# An antibody Fv against a DUF4911 protein

The target is a DUF4911 domain-containing protein from Chitinophagaceae, and the sequence may cover just one domain. The antibody's site is mostly helical and mixes charged side chains with tyrosines. All structures and binding effects here are computed, not measured.

Target: MQSANKPATTSSHTIPMDVLLDIIRILFNNSLHWQVEGINEQEGTLLVQITHHQGNPKHQKALQNIIGILGDYNYYVKGTPQNEAIDY

Starting Fv: VH: EVQLVQSGAEVKKPGSSVKVSCKASGYTRLYDRLSWVRQAPGQGLEWMGVIVTMKGTTNYAQKFQGRVTITADESTSTAYMELSSLRSEDTAVYYCARAEYYRIGQLAYWGQGTLVTVSS VL: NFMLTQPHSVSESPGKTVTISCTRSSGSIEGYYVQWYQQRPGSAPTTVIYEDTKRPSGVPDRFSGSIDSSSNSASLTISGLKTEDEADYYCQSYDYSVRGVVFGGGTKLTVL

In silico complex, binder last:
């Protein structure tokens, strides 16, 4: 068994400060690696790179819930009627 | 300290409507989330819907869609929940509740509750 | 959407420890924070645990919350039970698929 059978995928996410703690808790509890790539103080957002292993169900569920949080925030606060798309 | 003060108890006939108010002290953030939750006698808590008070954006639980309307008046820091086509099973204590911060799905502060009795 | 299942009632003697479970029916319990509310008769609910494990100011440390991913559940543990702990307890989470709050069915705690 080799760790090379679990490919890692990195994606970038714009995370509003309002939901940052919710998202960090998910990342921490599911052992996803993440890194702040930038800060937009005017918009109150962070650009966060998240690394997950494809085929890891725990990582996949964590990302699904992060997408849900971002979509929920955009729906109620920004007025966007659809979930925020996340590039993988 | 955040306080939520609700309007007084009401007695209603089936088929009518009720409008319960919830006044918040000193609170004017862009996207405060205020939920309405009800509790029938001897029963559990049931979420009805939410409003982001500064934006007016709402979402209602499917069970109440079409019968509930949640609104807010920023000038008086007051939110309202109106439930139409009342039935006896709508007899409950109605609470307003909101998050401490912009947190989604958290109910940190609760009003005192408003008893609505629906009887023929 | 999902449900949160709690035992209908639990009982235990003063000074002992009780644990109230909260099991999520679909999707992960880790999908959002779990809150716990205490409700005494005739009163509004009050928070005893938020964000899985955190206590608001004024809540004694004998109240604790935990998450068990293997059973897909959250738990409220009350140690050193006192008669004033006799109340209804609700767990609560959030369902992103319908953008709504989910409550457990509630647990009546009796302190004998």
């Amino acid at each position: 068994m080799q760790s090379a059978n679990k490919p890692a995928t990195t994606s970038s996410h714009t995370i509003p400060m309002d939901v940052l703690l919710d998202i960090i808790r998910i990342l921490f509890n599911n052992s996803l690696h993440w890194q702040v790539e930038g800060i937009n103080e005017q918009e109150g957002t962070l650009l966060v790179q998240i690394t997950h292993h494809q085929g890891n169900p725990k990582h996949q569920k964590a990302l699904q819930n992060i997408i849900g949080i971002l979509g929920d925030y955009n729906y109620y606060v920004k007025g966007t009627p659809q979930n925020e798309a996340i590039d993988y | 300290e955040v306080q939520l003060v609700q309007s007084g108890a009401e007695v209603k006939k089936p088929g009518s409507s009720v409008k319960v108010s919830c006044k918040a002290s000193g609170y004017t953030r862009l996207y405060d989330r205020l939920s309405w939750v009800r509790q029938a006698p001897g029963q559990g808590l049931e979420w009805m819907g939410v409003i982001v008070t500064m934006k007016g954006t709402t979402n209602y639980a499917q069970k109440f869609q079409g019968r509930v309307t949640i609104t807010a008046d920023e000038s008086t820091s007051t939110a309202y929940m109106e439930l139409s086509s009342l039935r006896s099973e709508d007899t409950a204590v109605y609470y307003c509740a909101r998050a401490e911060y912009y947190r989604i799905g958290q109910l940190a502060y609760w009003g005192q509750g408003t008893l609505v009795t629906v009887s023929s | 959407n999902f449900m949160l299942t709690q035992p209908h009632s639990v009982s235990e003697s003063p000074g002992k420890t009780v644990t109230i479970s909260c099991t999520r029916s679909s999707g992960s319990i880790e999908g959002y924070y779990v809150q716990w509310y205490q409700q005494r008769p005739g009163s509004a609910p009050t928070t005893v645990i938020y964000e899985d494990t955190k206590r608001p100011s004024g809540v004694p440390d004998r109240f604790s919350g935990s998450i068990d991913s293997s059973s897909n559940s959250a738990s409220l543990t009350i140690s050193g039970l006192k008669t004033e702990d006799e109340a209804d307890y609700y767990c609560q989470s959030y369902d992103y698929s319908v953008r709504g709050v989910v409550f457990g069915g509630g647990t009546k705690l009796t302190v004998l």

Binder residues carry H: (heavy) or L: (light) and are numbered sequentially along each chain. Target residues have no prefix. Each trial is built on, and compared with, the best design so far, called the parent sequence.

## The loops around Asp72 and Tyr76

What does L:Y33Q do to a design in which L:Tyr33 has no stable target contact? Predicted affinity is lower, and the complex cannot be placed reliably. The starting contacts do not explain this.

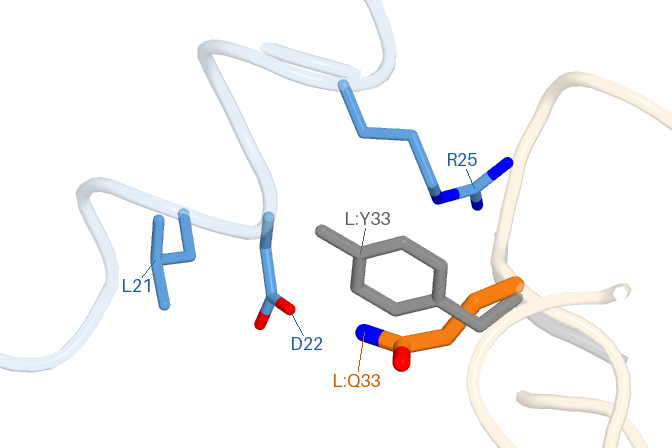
L:Y33Q is shown with target Leu21, Asp22 and Arg25 in blue, the old side chain in gray and the new one in orange. These views use one predicted model apiece and draw its polar contacts as dashes; a bond that most other predictions lack is treated as absent in the text.

What about H:D32Y with L:Y96N, where the aspartate has no lasting contact and the tyrosine rests on Gly68? The modelled interaction gets much weaker, with no dependable pose. A large ring may suit the space over a glycine, though either edit could be responsible.

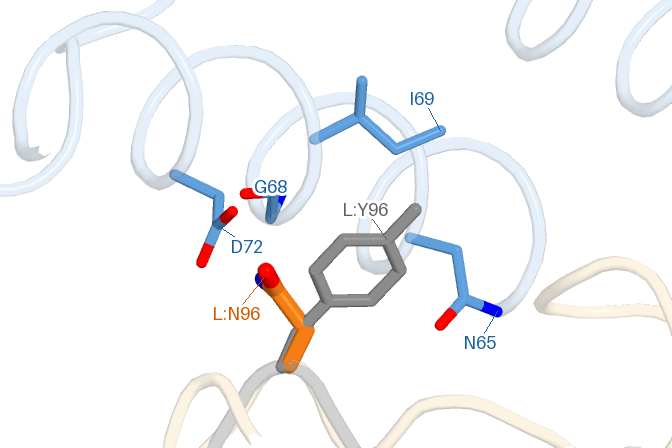
L:Y96N is shown with target Asn65, Gly68, Ile69 and Asp72.

H:Lys55 grazes Tyr76 and Val77, and L:Tyr94 hydrogen-bonds to Asp72, so how do H:K55N and L:Y94S fare together? The variant is a far poorer predicted binder, and its placement is uncertain. Serine is probably too short to reach Asp72, but its effect is not isolated.

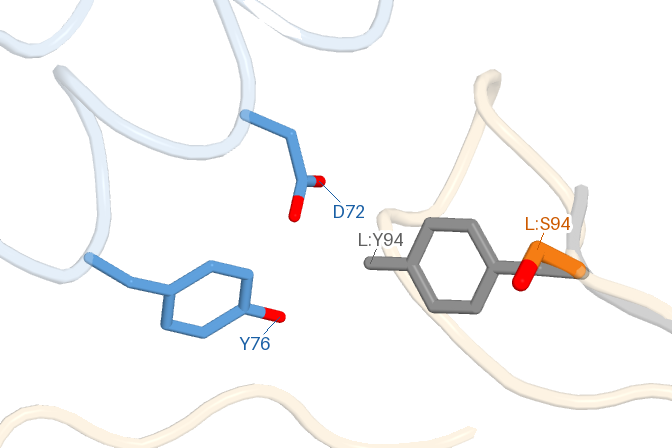
L:Y94S is shown with target Asp72 and Tyr76.

What if L:Y94K replaces that same Asp72 partner while H:Y31W enlarges the ring lying against Asp18, Tyr73 and Val77? Predicted affinity is lower, and no clear pose emerges. Tryptophan may crowd its site, or flexible lysine may substitute poorly for a firmly positioned hydroxyl.

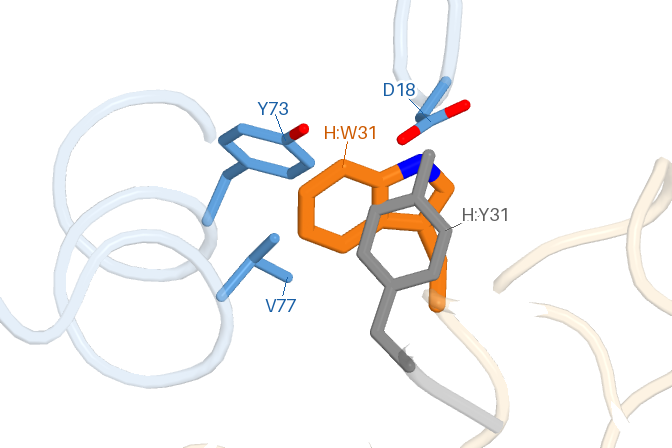
H:Y31W is shown with target Asp18, Tyr73 and Val77.

How does H:Y31I, at that same patch, combine with H:N59Y, where asparagine both touches and hydrogen-bonds to Tyr76? This is expected to be a weaker binder. Without a reliable structure, lost aromatic contact and crowding at Tyr76 are only possibilities.

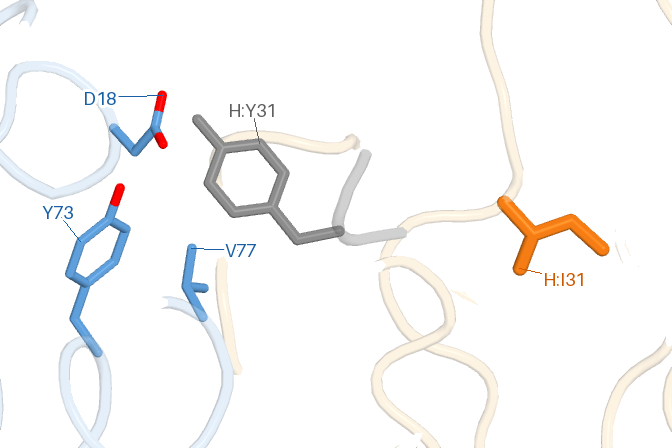
H:Y31I is shown with target Asp18, Tyr73 and Val77.

## CDR-L2, CDR-L1 and the basic residues

What happens when L:T53D and L:K54E put acids at two positions without stable target contacts? The modelled interaction gets stronger, and both edits enter the parent sequence. Neither acid makes a steady contact, but the Fv shifts. L:Glu51 gains a salt bridge to Arg25, which also comes near the like-charged H:Arg103, while Tyr76 loses its hydrogen bond with H:Asn59 and its packing with L:Arg99. A more negative loop plausibly suits the target's Arg25, Lys58 and Lys61.

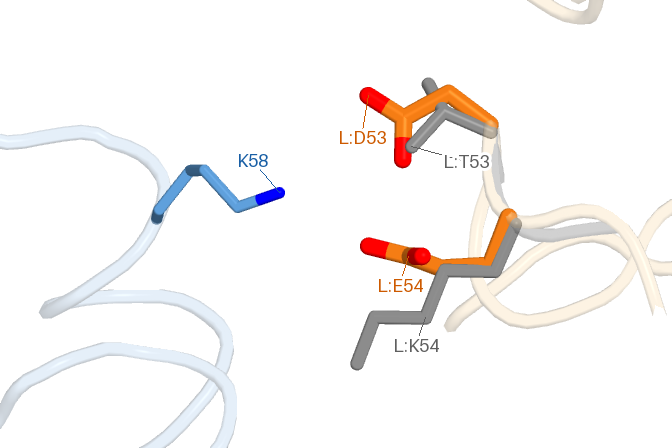
L:T53D and L:K54E are shown with target Lys58.

With L:Tyr33 now lying against Lys61 and Asn65, what does L:Y33K do? Predicted affinity is much lower, and the pose is unresolved. Since glutamine also fares poorly here, losing the ring probably matters, and repulsion from Lys61 may add to the cost.

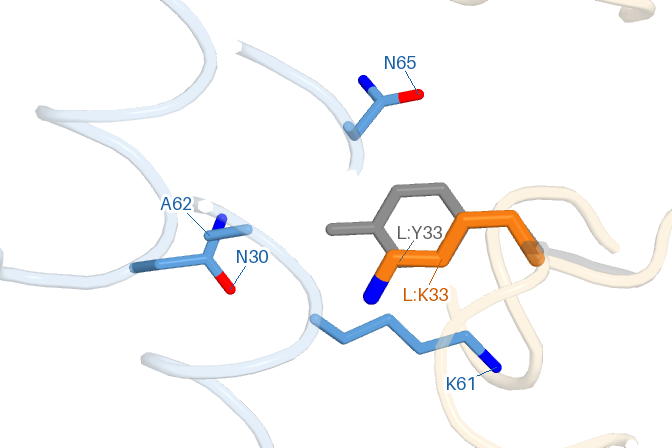
L:Y33K is shown with target Asn30, Lys61, Ala62 and Asn65.

What follows from H:Y101D and L:E30D, where the tyrosine skims Asp22 and the glutamate forms a salt bridge with Lys61? Predicted affinity is about the same, so the parent sequence stays. H:Asp101 still skims Asp22, L:Asp30 keeps the bridge, and H:Asn59 regains its bond to Tyr76. Either acid seems able to reach Lys61.

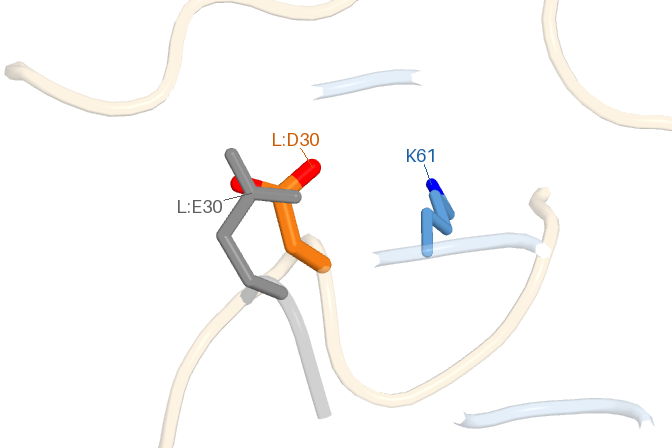
L:E30D is shown with target Lys61.

How about L:Y33D, at the ring beside Lys61 and Asn65, with L:R99K, at the arginine that pairs with Asp72 and touches Tyr75? The result is a far poorer predicted binder with no trustworthy pose. Lysine keeps the charge, and earlier trials make the lost ring a likely cause, but both edits may contribute.

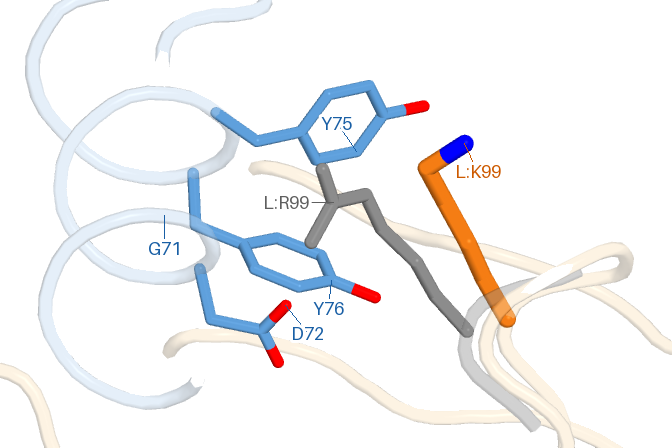
L:R99K is shown with target Gly71, Asp72, Tyr75 and Tyr76.

## The Tyr76 patch and CDR-H3

H:Thr57 sits against Tyr76 and hydrogen-bonds to its backbone, so what comes of pairing H:T57H with L:Y33N beside Lys61 and Asn65? The modelled interaction gets much weaker. Histidine keeps threonine's contacts, whereas L:Asn33 only brushes Lys61, Gln64 and Asn65. The pose shifts, taking H:Tyr31 off Tyr73, H:Ile104 off Ile69 and H:Arg103 away from Arg25, and bringing L:Arg99 onto Tyr76. The missing ring is again the likelier cause, though unproven.

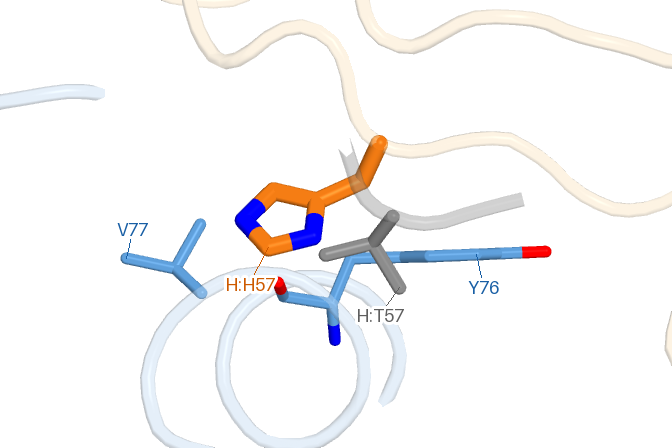
H:T57H is shown with target Tyr76 and Val77.

What if that threonine on Tyr76 changes through H:T57L, while H:R29V replaces an arginine just reaching Asp18 and Asp22? Predicted affinity is far lower, and the binding geometry is uncertain. Leucine has no hydroxyl to offer and valine no charge to attract the acids, so either loss could matter.

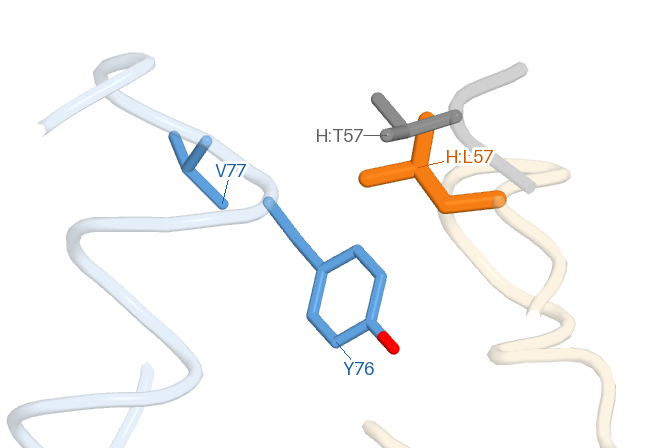
H:T57L is shown with target Tyr76 and Val77.

What does H:Y101A do by trimming the ring that skims Asp22? The modelled interaction is essentially unchanged, and the edit is not kept. Alanine makes the same marginal contact, suggesting that the ring adds little.

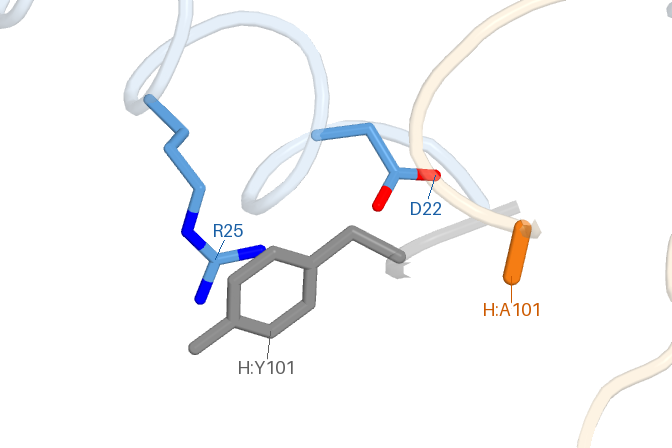
H:Y101A is shown with target Asp22 and Arg25.

How does L:R99Y fare, given arginine's salt bridge to Asp72 and contact with Tyr75? It is a comparable predicted binder, and the parent sequence stands. Tyrosine lies against Gly71, Asp72, Tyr75 and Tyr76, with a backbone hydrogen bond to Tyr76, and H:Asn59 bonds to Tyr76 again. The broader packing may offset the lost bridge.

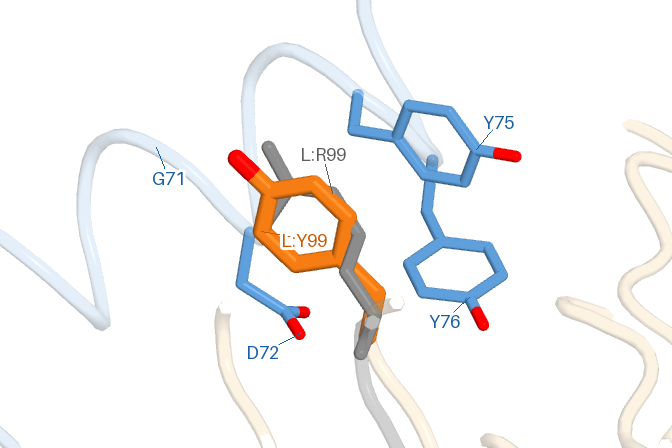
L:R99Y is shown with target Gly71, Asp72, Tyr75 and Tyr76.

And H:Y101G, which removes the side chain near Asp22 altogether? Predicted affinity is much higher, and the edit joins the parent sequence. Glycine itself hardly meets Asp22, but H:Tyr102 now packs against Asp18, and L:Ile29 and L:Gly31 gain backbone hydrogen bonds to Lys61 and Asn65, respectively. H:Tyr31 leaves Tyr73. Because alanine and aspartate bring no such gain, glycine's backbone freedom probably lets the loop settle differently.

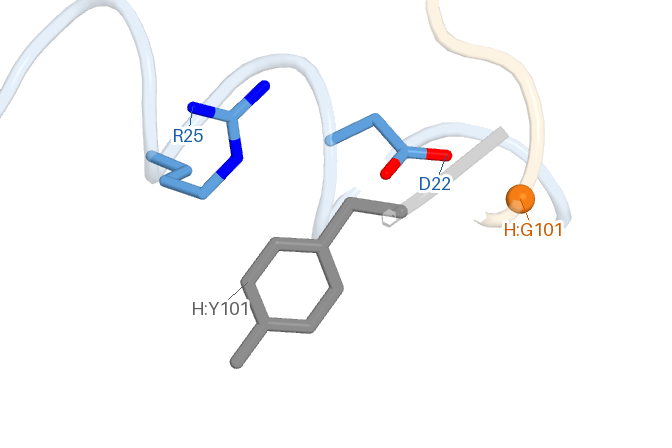
H:Y101G is shown with target Asp22 and Arg25.

## The Asp22 helix and the interface edges

H:Arg103 forms a salt bridge with Asp22 yet presses against the like-charged Arg25, so what does neutral H:R103Q do? The variant is expected to be a much weaker binder. Glutamine only grazes Asp22, Arg25, Ile26 and Ile69. The L:Ile29 and L:Gly31 backbone bonds disappear, and L:Tyr32 leaves Gln64. Arginine's bridge and reach apparently outweigh any repulsion.

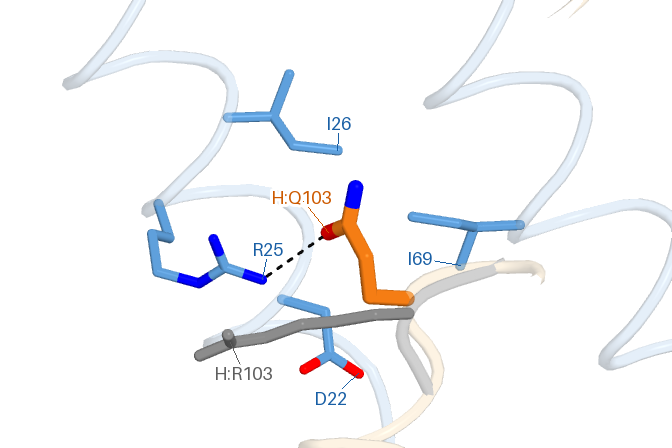
H:R103Q is shown with target Asp22, Arg25, Ile26 and Ile69.

What if H:R103D reverses that charge while H:Y102H replaces a tyrosine that touches Asp18, Val19 and Tyr73 and bonds to Asp22 through its backbone? Predicted affinity is lower. In a shifted pose, histidine packs against Val19 and Asp22 and hydrogen-bonds to Asp22 and the Asp18 backbone, while H:Asp103 bonds to Asn65 and touches Ile69. The same light-chain backbone bonds go, as does H:Ile104's contact with Asp72. The new bonds may only partly repay the lost salt bridge.

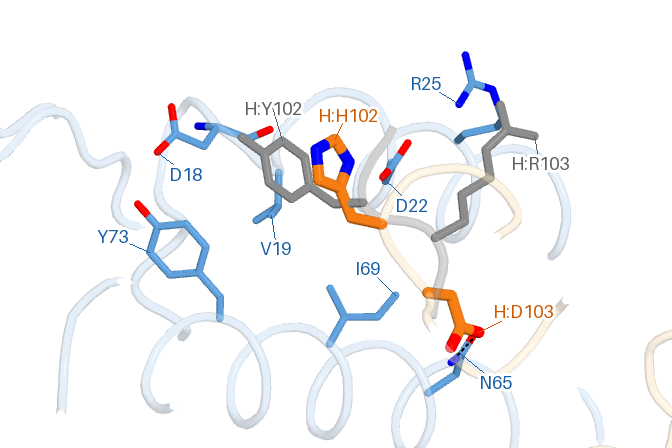
H:Y102H and H:R103D are shown with target Asp18, Val19, Asp22, Arg25, Asn65, Ile69 and Tyr73.

How do H:Y31K and L:E30D fare, with the tyrosine resting on Val77 and the glutamate paired with Lys61? The modelled interaction stays about as strong, and neither edit is kept. H:Lys31 has no lasting contact and L:Asp30 scarcely reaches Lys61, so both original contacts seem dispensable in this setting.

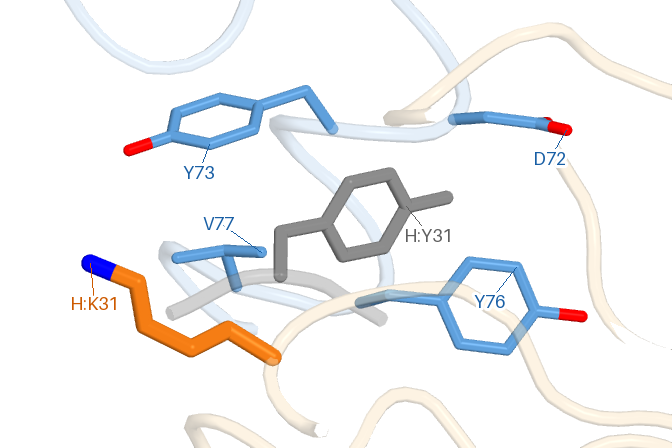
H:Y31K is shown with target Asp72, Tyr73, Tyr76 and Val77.

## The whole interface

The best design carries L:T53D, L:K54E and H:Y101G. It is a far better predicted binder than the start, with a confidently modelled interface in which L:Asp53 pairs with Lys58.

Final Fv: VH: EVQLVQSGAEVKKPGSSVKVSCKASGYTRLYDRLSWVRQAPGQGLEWMGVIVTMKGTTNYAQKFQGRVTITADESTSTAYMELSSLRSEDTAVYYCARAEGYRIGQLAYWGQGTLVTVSS VL: NFMLTQPHSVSESPGKTVTISCTRSSGSIEGYYVQWYQQRPGSAPTTVIYEDDERPSGVPDRFSGSIDSSSNSASLTISGLKTEDEADYYCQSYDYSVRGVVFGGGTKLTVL

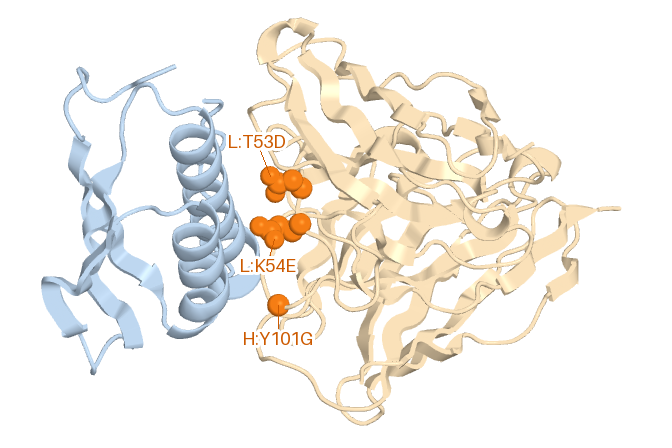
The final complex shows the target in pale blue, the binder in pale orange and the edited positions as orange spheres.

The predictions favor an acidic CDR-L2 facing Arg25, Lys58 and Lys61, with the ring of L:Tyr33 against Lys61 and Asn65. In CDR-H3 they favor flexible H:Gly101, followed by aromatic H:Tyr102 on Asp18 and Val19 and long, positive H:Arg103 at Asp22.

Asp72 is held by H:Arg33, H:Ile104, L:Tyr94 and L:Arg99, although tyrosine serves about as well at that last position. Tyr76 rests among the compact side chains of H:Val50, H:Val52, H:Thr57 and H:Asn59.

The predictions argue most directly against replacing L:Tyr33 or H:Arg103. On the less certain evidence of paired edits, they also disfavor removing L:Tyr94 or L:Tyr96 and adding bulk at H:Thr57 or H:Asn59.